A proline in one of the target's loops stood out at this site, with side chains from both the binder's framework and its CDR3 gathered around it. The target was methylated-DNA--[protein]-cysteine S-methyltransferase from Alphaproteobacteria, and the binder was a 126-residue nanobody. All structures and binding effects here came from computation, not experiment.

Target sequence: MSQNNNNYAAGFDTPLGRMILLAEDTSTENKKATSMQLIGLGFAGIKMNDEAVIADLSRQLGCQNVLSNPEKLRPLATQILDQPHKVPVSLRGTNFQKKVWRRLMEIPTGTTTTYGKISDNLQSAPRAVGTAVGKNPISLLVPCHRVIGSTGHLHGYRWGLDIKKSLLAAEGAPVSVAL

Starting nanobody: EVQLVESGGGLVQPGGSLRLSCAASGRTSGINFMAWYRQAPGKGRELVAGITKNQEAGYADSVKGRFTISRDNAKNTLYLQMNSLRPEDTAVYYCAAYRPRSGYGSGYGFNFDAYWGQGTLVTVSS

The two are predicted to dock like this:
Amino acid sequence: MSQNNNNYAAGFDTPLGRMILLAEDTSTENKKATSMQLIGLGFAGIKMNDEAVIADLSRQLGCQNVLSNPEKLRPLATQILDQPHKVPVSLRGTNFQKKVWRRLMEIPTGTTTTYGKISDNLQSAPRAVGTAVGKNPISLLVPCHRVIGSTGHLHGYRWGLDIKKSLLAAEGAPVSVAL
Amino acid sequence: EVQLVESGGGLVQPGGSLRLSCAASGRTSGINFMAWYRQAPGKGRELVAGITKNQEAGYADSVKGRFTISRDNAKNTLYLQMNSLRPEDTAVYYCAAYRPRSGYGSGYGFNFDAYWGQGTLVTVSS
Repeated sequence: MSQNNNNYAAGFDTPLGRMILLAEDTSTENKKATSMQLIGLGFAGIKMNDEAVIADLSRQLGCQNVLSNPEKLRPLATQILDQPHKVPVSLRGTNFQKKVWRRLMEIPTGTTTTYGKISDNLQSAPRAVGTAVGKNPISLLVPCHRVIGSTGHLHGYRWGLDIKKSLLAAEGAPVSVAL
Repeated sequence: EVQLVESGGGLVQPGGSLRLSCAASGRTSGINFMAWYRQAPGKGRELVAGITKNQEAGYADSVKGRFTISRDNAKNTLYLQMNSLRPEDTAVYYCAAYRPRSGYGSGYGFNFDAYWGQGTLVTVSS
């Protein structure tokens, strides 16, 4: 009654870190063979292990039936790394959250912005923007890691500062920021 | 396309030193950022140190002052000098390299190729 599609999760080692995927299979909607949609992307590392990341994303997205299946998700993991713009994504959240997340998508690779600049642009309270940034369900592709404090400090990251530093470094952001 | 081969791992006592090397070959033009990651048993990979083509280096807090990353752009080789080693430094160490893809600068997703080596084991134990 509350769940009619299977949800799958798995972790994959990548040069970007231990990437954790949560995806929904919509094939029960009579779609073609490739019916997986990415609904969550997080990272395991120092702060959280695979199971903790899966549980955290599942709680936010209301997923009750999450099945571990690396082989079913491997094509999606490969696509994220090779052709991120072609990954089928279902971005789920409130209207305000999506407004913030769409703004994040405008921050170019290798650059950063601040929570203050985003909140000024959206004419919203900085704390509300910060909360929405932290609730981003599809890390990496929606680049919340590119938002830092006005003094250059990273502040926090849902999956741990170790992951945020790694992503910024991989993108060629200034080394002083990626510390 | 790009192959990364690490070497220099081994068994060492606490307080000892090791020097890791990573040789890059293949289509290495355009590699901007190179890094050392490590993975301890049961944990995810973590960034240890990274260095840009312009020789700007950065380090994880846990290794600052003990490890030195260096890069020889002419030989496409990355190095990690590890001094004052501790048992918690025990891990498989991986070399990573990143090459920006041409023609893209928008924000959604990312626009670079990433390559990993096979890893080299470092064990710090008495």

Numbering is sequential along each chain, not by an antibody scheme, and that proline was the target's Pro15. Each variant was built on the best design so far and compared with it.

Variant 1 combined p.Glu56Gln in CDR2 with p.Tyr108Ile in CDR3. Glu56 had only grazed the target's Val175, whereas Tyr108 lay against the target's His85, Met105 and Leu141 and shared a backbone hydrogen bond with Met105. The pair was predicted to weaken binding, and no reliable complex emerged. Losing the broad aromatic ring seemed the likelier cause, though neither edit was tested alone.

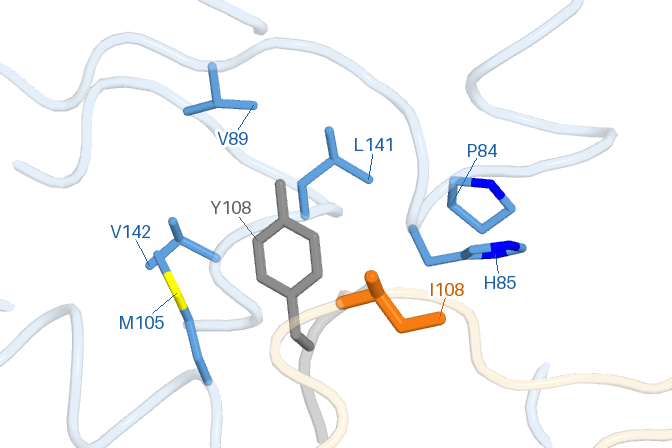
The p.Tyr108Ile edit, with the old side chain gray, the new one orange, and target residues including His85, Met105 and Leu141 blue. Dashes in these pictures mark polar contacts in a single prediction; the text goes by what most predictions agree on, which may be fewer bonds.

Variant 2 carried p.Phe33Tyr in CDR1 and p.Ala114Tyr in CDR3. Phe33 had rested on Ala169 and Ala170 in a target helix, and Ala114 on the target's Pro15. Together the edits were predicted to be harmful. The binder could not be placed with confidence, so crowding by the much larger residue at 114 was only a guess.

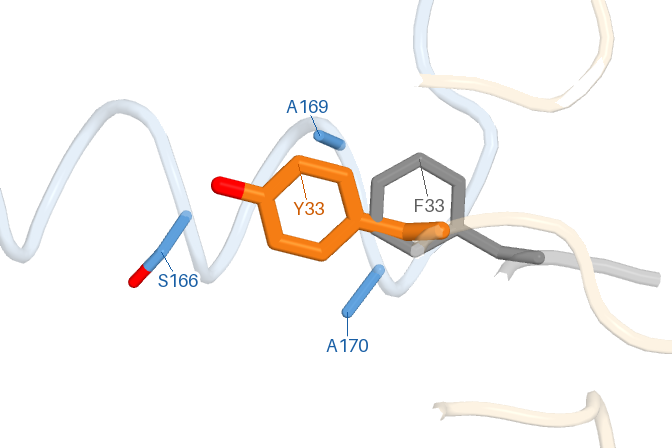
The p.Phe33Tyr edit beside the target's Ser166, Ala169 and Ala170.

In variant 3, p.Gly107Ile replaced a CDR3 glycine whose backbone hydrogen-bonded to the target's Met105 and Arg146. It was predicted to be damaging and gave no dependable binding geometry. Glycine can adopt backbone angles that a branched residue resists, and the loop may have needed them to make those bonds.

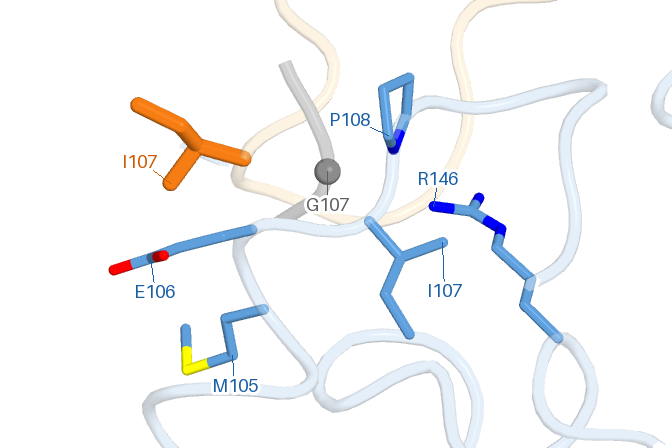
The p.Gly107Ile edit near the target's Met105, Pro108 and Arg146.

Variant 4 changed the same glycine with p.Gly107Gln and added p.Tyr98Trp, also in CDR3. Tyr98 had touched the target's Pro15, Leu16 and Ala170 and hydrogen-bonded to the Pro15 backbone. This combination was predicted to weaken binding. With no trustworthy structure to inspect, either the larger ring or the loss of glycine could have been responsible.

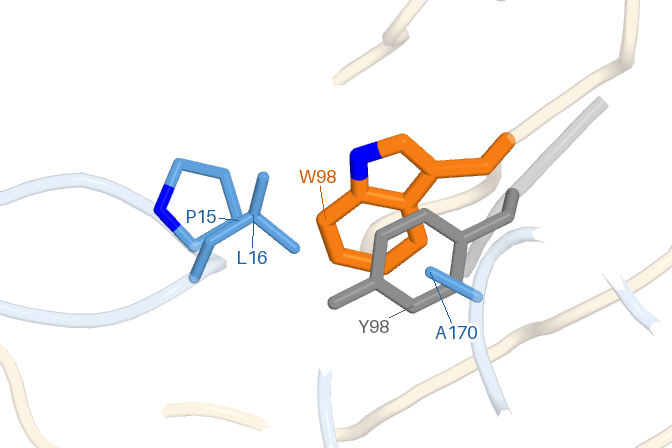
The p.Tyr98Trp edit with the target's Pro15, Leu16 and Ala170.

Variant 5 made one CDR3 edit, p.Phe112Val, where the phenylalanine had contacted the target's Leu16, Ala170 and Glu171. It was predicted to strengthen binding greatly, and this became the best design so far. Valine kept Ala170 and Glu171 but no longer reached Leu16. Meanwhile the binder's Phe110 left the target's Leu81 and picked up Leu167 and Glu171. The smaller side chain probably gave that nearby ring room to settle against the helix.

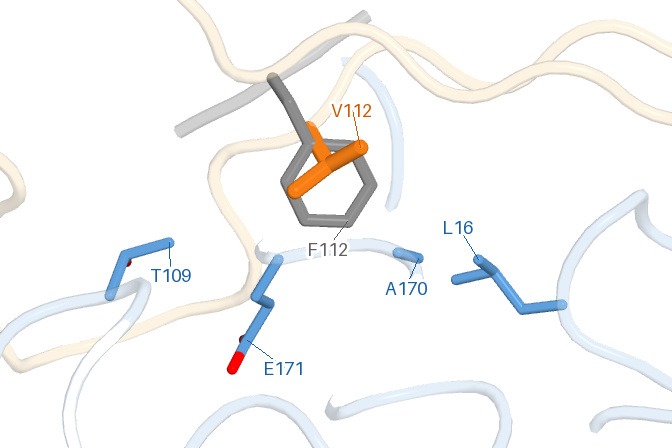
The p.Phe112Val edit among the target's Leu16, Ala170 and Glu171.

With Val112 in place, variant 6 introduced p.Gly107Asp at the glycine whose backbone bonded to the target's Arg146. The edit was predicted to be very damaging. Aspartate lost that bond and merely brushed the target's Met105, while the binder's Tyr108 lost its backbone bond to Met105 and its contact with the target's Leu141. A new hydrogen bond from the binder's Gln39 to the target's Asp13 did not compensate. An acid near an arginine can look attractive, but loop shape apparently mattered more.

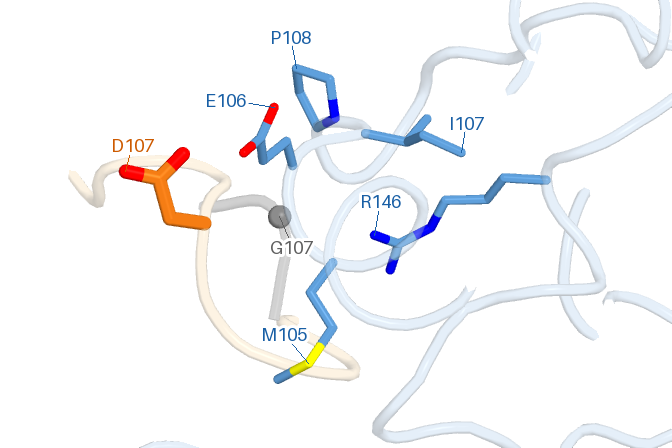
The p.Gly107Asp edit near the target's Met105, Glu106 and Arg146.

Variant 7 edited the adjacent position with p.Ser106Asp. The serine's backbone had been hydrogen-bonded to the target's Thr109. The change was predicted to be tolerated, with no real gain, and was not kept. Aspartate gave up Thr109 and only skimmed the target's His85 and Met105, while the binder's Gln39 again bonded to the target's Asp13. Either these changes offset each other or the serine's bonding had contributed little.

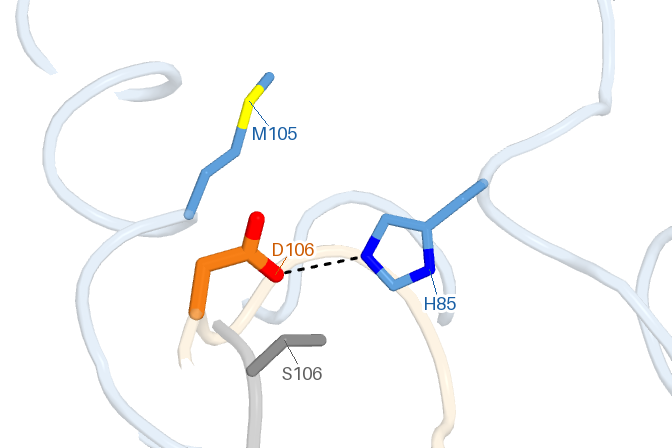
The p.Ser106Asp edit beside the target's His85 and Met105.

Variant 8 paired p.Phe33Tyr with p.Tyr98Phe, adding a hydroxyl to one ring and removing it from another. Phe33 had sat on the target's Ala169 and Ala170, and Tyr98 on its Pro15, Leu16 and Ala170, with a hydrogen bond to the Pro15 backbone. The pair was predicted to be advantageous, and both edits were carried forward. Tyr33 extended its contacts to the target's Ser166, Phe98 kept the packing without the hydrogen bond, and the binder's Phe110 gained Ala170. A hydroxyl plausibly suited the serine's surroundings better than the nonpolar patch, but neither edit could be credited alone.

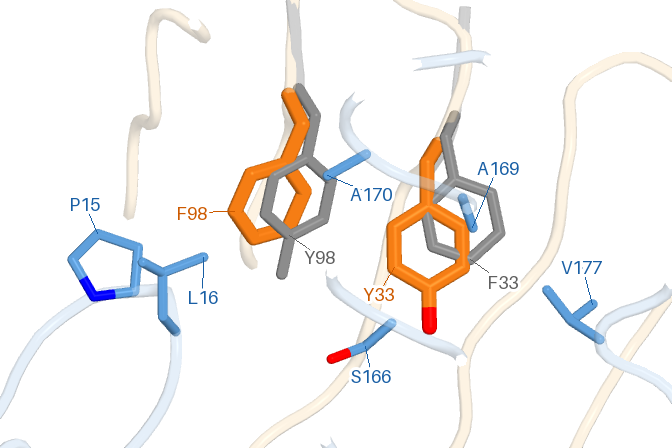
The p.Phe33Tyr and p.Tyr98Phe edits with the target's Pro15, Leu16, Ser166 and Ala170.

In variant 9 the edit was p.Ser106Trp, at a serine that now made only glancing contact with the target's Met105. It was predicted to be harmful, even though tryptophan leaned on the target's His85 and made a backbone hydrogen bond to its Thr109. Elsewhere, the binder's framework Trp116 lost contact with the target's Asp13. These contacts did not clearly explain the result.

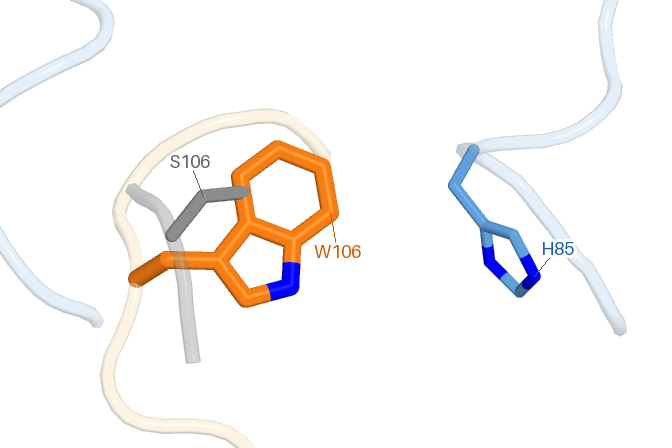
The p.Ser106Trp edit next to the target's His85.

Variant 10, p.Gly109Gln, replaced a CDR3 glycine whose main chain bonded to the target's Leu141 backbone and to its Arg146. The substitution was predicted to weaken binding severely, leaving no credible model of the complex. Such a close backbone approach probably left no space for a side chain.

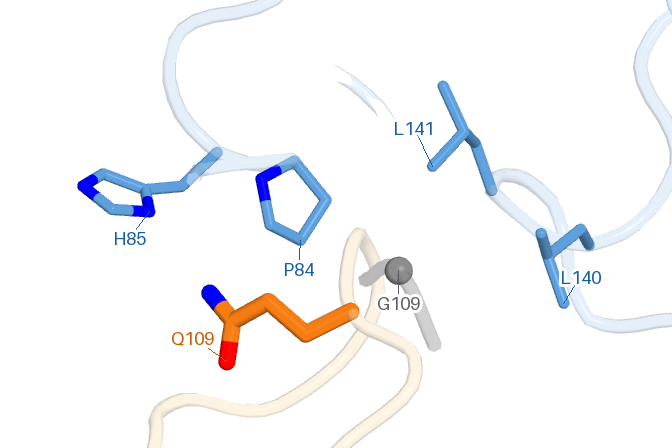
The p.Gly109Gln edit among the target's Pro84, His85, Leu140 and Leu141.

Variant 11 carried p.Phe110Met. This CDR3 ring had been nestled among the target's Leu16, Leu140, Leu167, Ala170 and Glu171. Methionine was predicted to be damaging. It kept those contacts except Ala170, which suggested that a flexible hydrophobic chain filled this leucine-rich pocket less well than a broad, rigid ring.

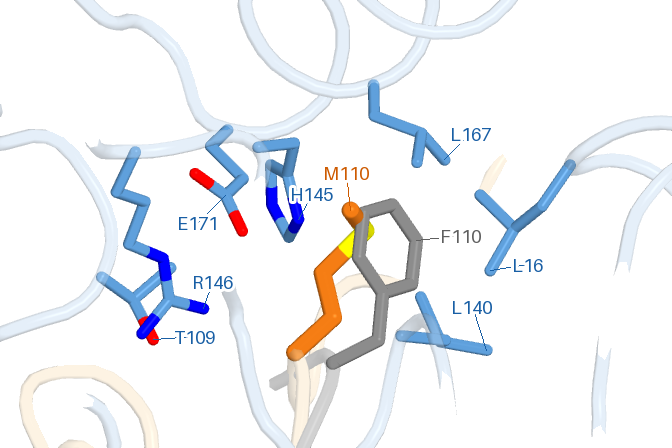
The p.Phe110Met edit among the target's Leu16, Leu140, Leu167 and Glu171.

Variant 12 combined p.Phe98Tyr with p.Ala114Tyr. Both old residues had touched the target's Pro15, and Phe98 also met its Leu16 and Ala170. The two edits were predicted to weaken binding. Tyr98 regained the bond to the Pro15 backbone but lost Leu16, Tyr114 kept Pro15 and reached the target's Leu81, and the binder's Trp116 came away from the target's Asp13. Tyrosine at 114 had also accompanied the setback in variant 2, so bulk there was suspect, though never isolated.

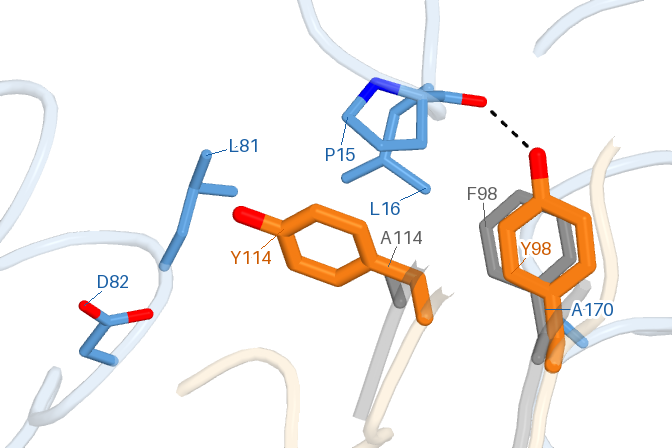
The p.Phe98Tyr and p.Ala114Tyr edits with the target's Pro15, Leu16, Leu81 and Ala170.

In variant 13, p.Phe98Glu put an acid in place of the ring lying across the target's Pro15, Leu16 and Ala170. This was predicted to be very harmful, and no convincing bound arrangement was found. Glutamate would have removed the aromatic packing and pressed a charge against nonpolar groups, which probably explained the loss.

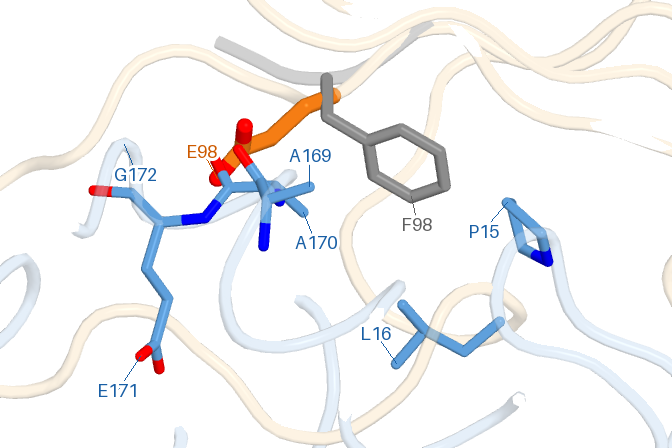
The p.Phe98Glu edit, overlaid on the earlier design's pose, near the target's Pro15, Leu16 and Ala170.

Variant 14 introduced p.Pro100Tyr in CDR3, where the proline had rested against the target's Glu171. It was predicted to weaken binding sharply. Tyrosine nevertheless kept Glu171, touched the target's Thr109 and hydrogen-bonded to its backbone, while the binder's Trp116 lost the target's Asp13. The contacts hardly accounted for so large an effect, and proline's rigidity may have been holding the loop in shape.

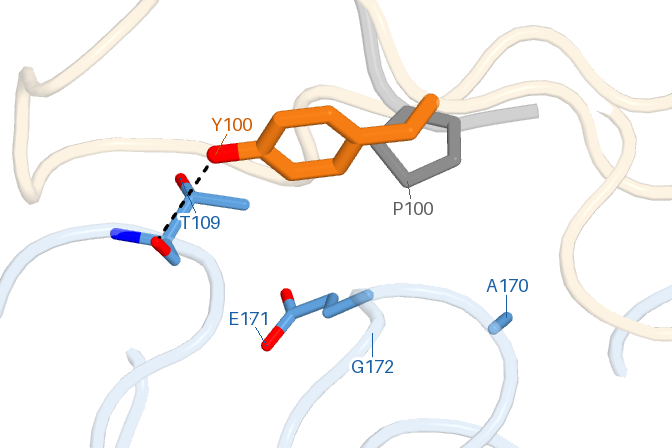
The p.Pro100Tyr edit beside the target's Thr109 and Glu171.

Variant 15 made the CDR2 edit p.Gly58Ile, at a glycine with no consistent target contact. The edit was predicted to be helpful and joined the best design so far. Isoleucine lay against the target's Lys165, presumably along the hydrocarbon part of the lysine. Unlike the glycines at binder positions 107 and 109, this one had no backbone bonds to the target to lose.

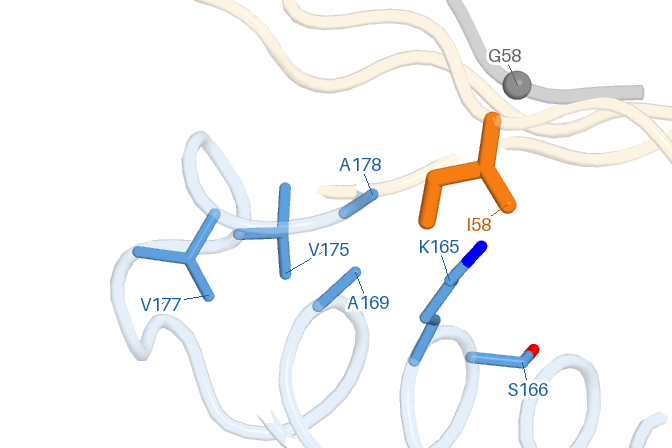
The p.Gly58Ile edit near the target's Lys165, Ser166 and Ala169.

Variant 16 joined p.Gly109Leu with p.Asn111Ser in CDR3. Gly109 had bonded through its backbone to the target's Leu141 and Arg146, and Asn111 had hydrogen-bonded to the target's Thr109. The pair was predicted to be highly damaging. Leucine instead met the target's Pro84 and His85 and made a backbone bond to Thr109, while serine held no lasting contact. The binder's Gly107 traded the target's Met105 and Arg146 for Thr109, and its Tyr108 moved from His85 to the target's Glu106 and Ile107. The loop seemed to have slipped along the surface, consistent with a need for glycine at 109, although the serine may have contributed.

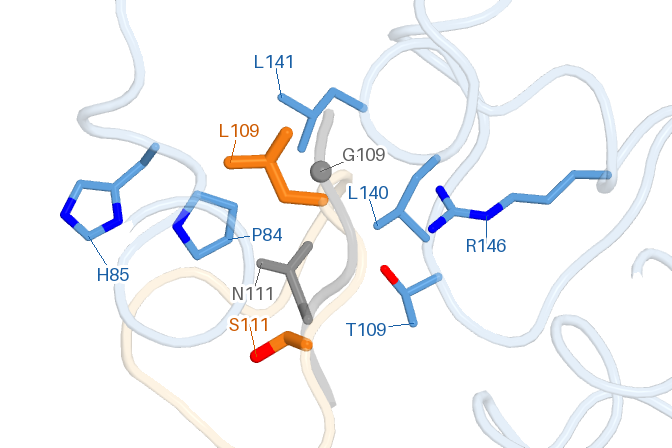
The p.Gly109Leu and p.Asn111Ser edits with the target's His85, Thr109, Leu141 and Arg146.

The best design overall was variant 15, carrying p.Phe33Tyr, p.Gly58Ile, p.Tyr98Phe and p.Phe112Val. Together these were predicted to strengthen binding greatly over the start, and the interface was modelled with confidence.

Final nanobody: EVQLVESGGGLVQPGGSLRLSCAASGRTSGINYMAWYRQAPGKGRELVAGITKNQEAIYADSVKGRFTISRDNAKNTLYLQMNSLRPEDTAVYYCAAFRPRSGYGSGYGFNVDAYWGQGTLVTVSS

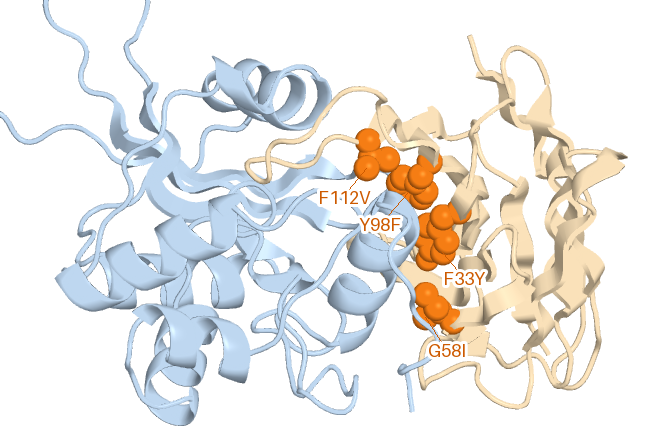
The whole final complex, with the target pale blue, the binder pale orange and the side chains that differ from the start as orange spheres.

The predictions favored a binder that covered this target's nonpolar surface with side chains of fitting size. In CDR3 that meant phenylalanine at 110 in the leucine-rich pocket, a compact valine at 112, and an aromatic ring at 98, phenylalanine in the best design, over the target's Pro15, Leu16 and Ala170. Along the target helix, the binder's Tyr33 hydrogen-bonded to Ser166 in the final model, and its Ile58 added packing against Lys165. The binder's framework Tyr37 and Trp116 also surrounded Pro15, although neither was varied.

The predictions equally favored preserving the binder's Gly107, Tyr108 and Gly109, a stretch whose backbone bonded to the target's Met105, Leu141 and Arg146, along with the binder's Pro100. Binder position 106 accepted aspartate but not tryptophan. The things to avoid were side chains on those two glycines, an acid at 98 and probably bulk at 114. New contacts alone were a poor guide, since several larger CDR3 residues made them and were still predicted to weaken binding.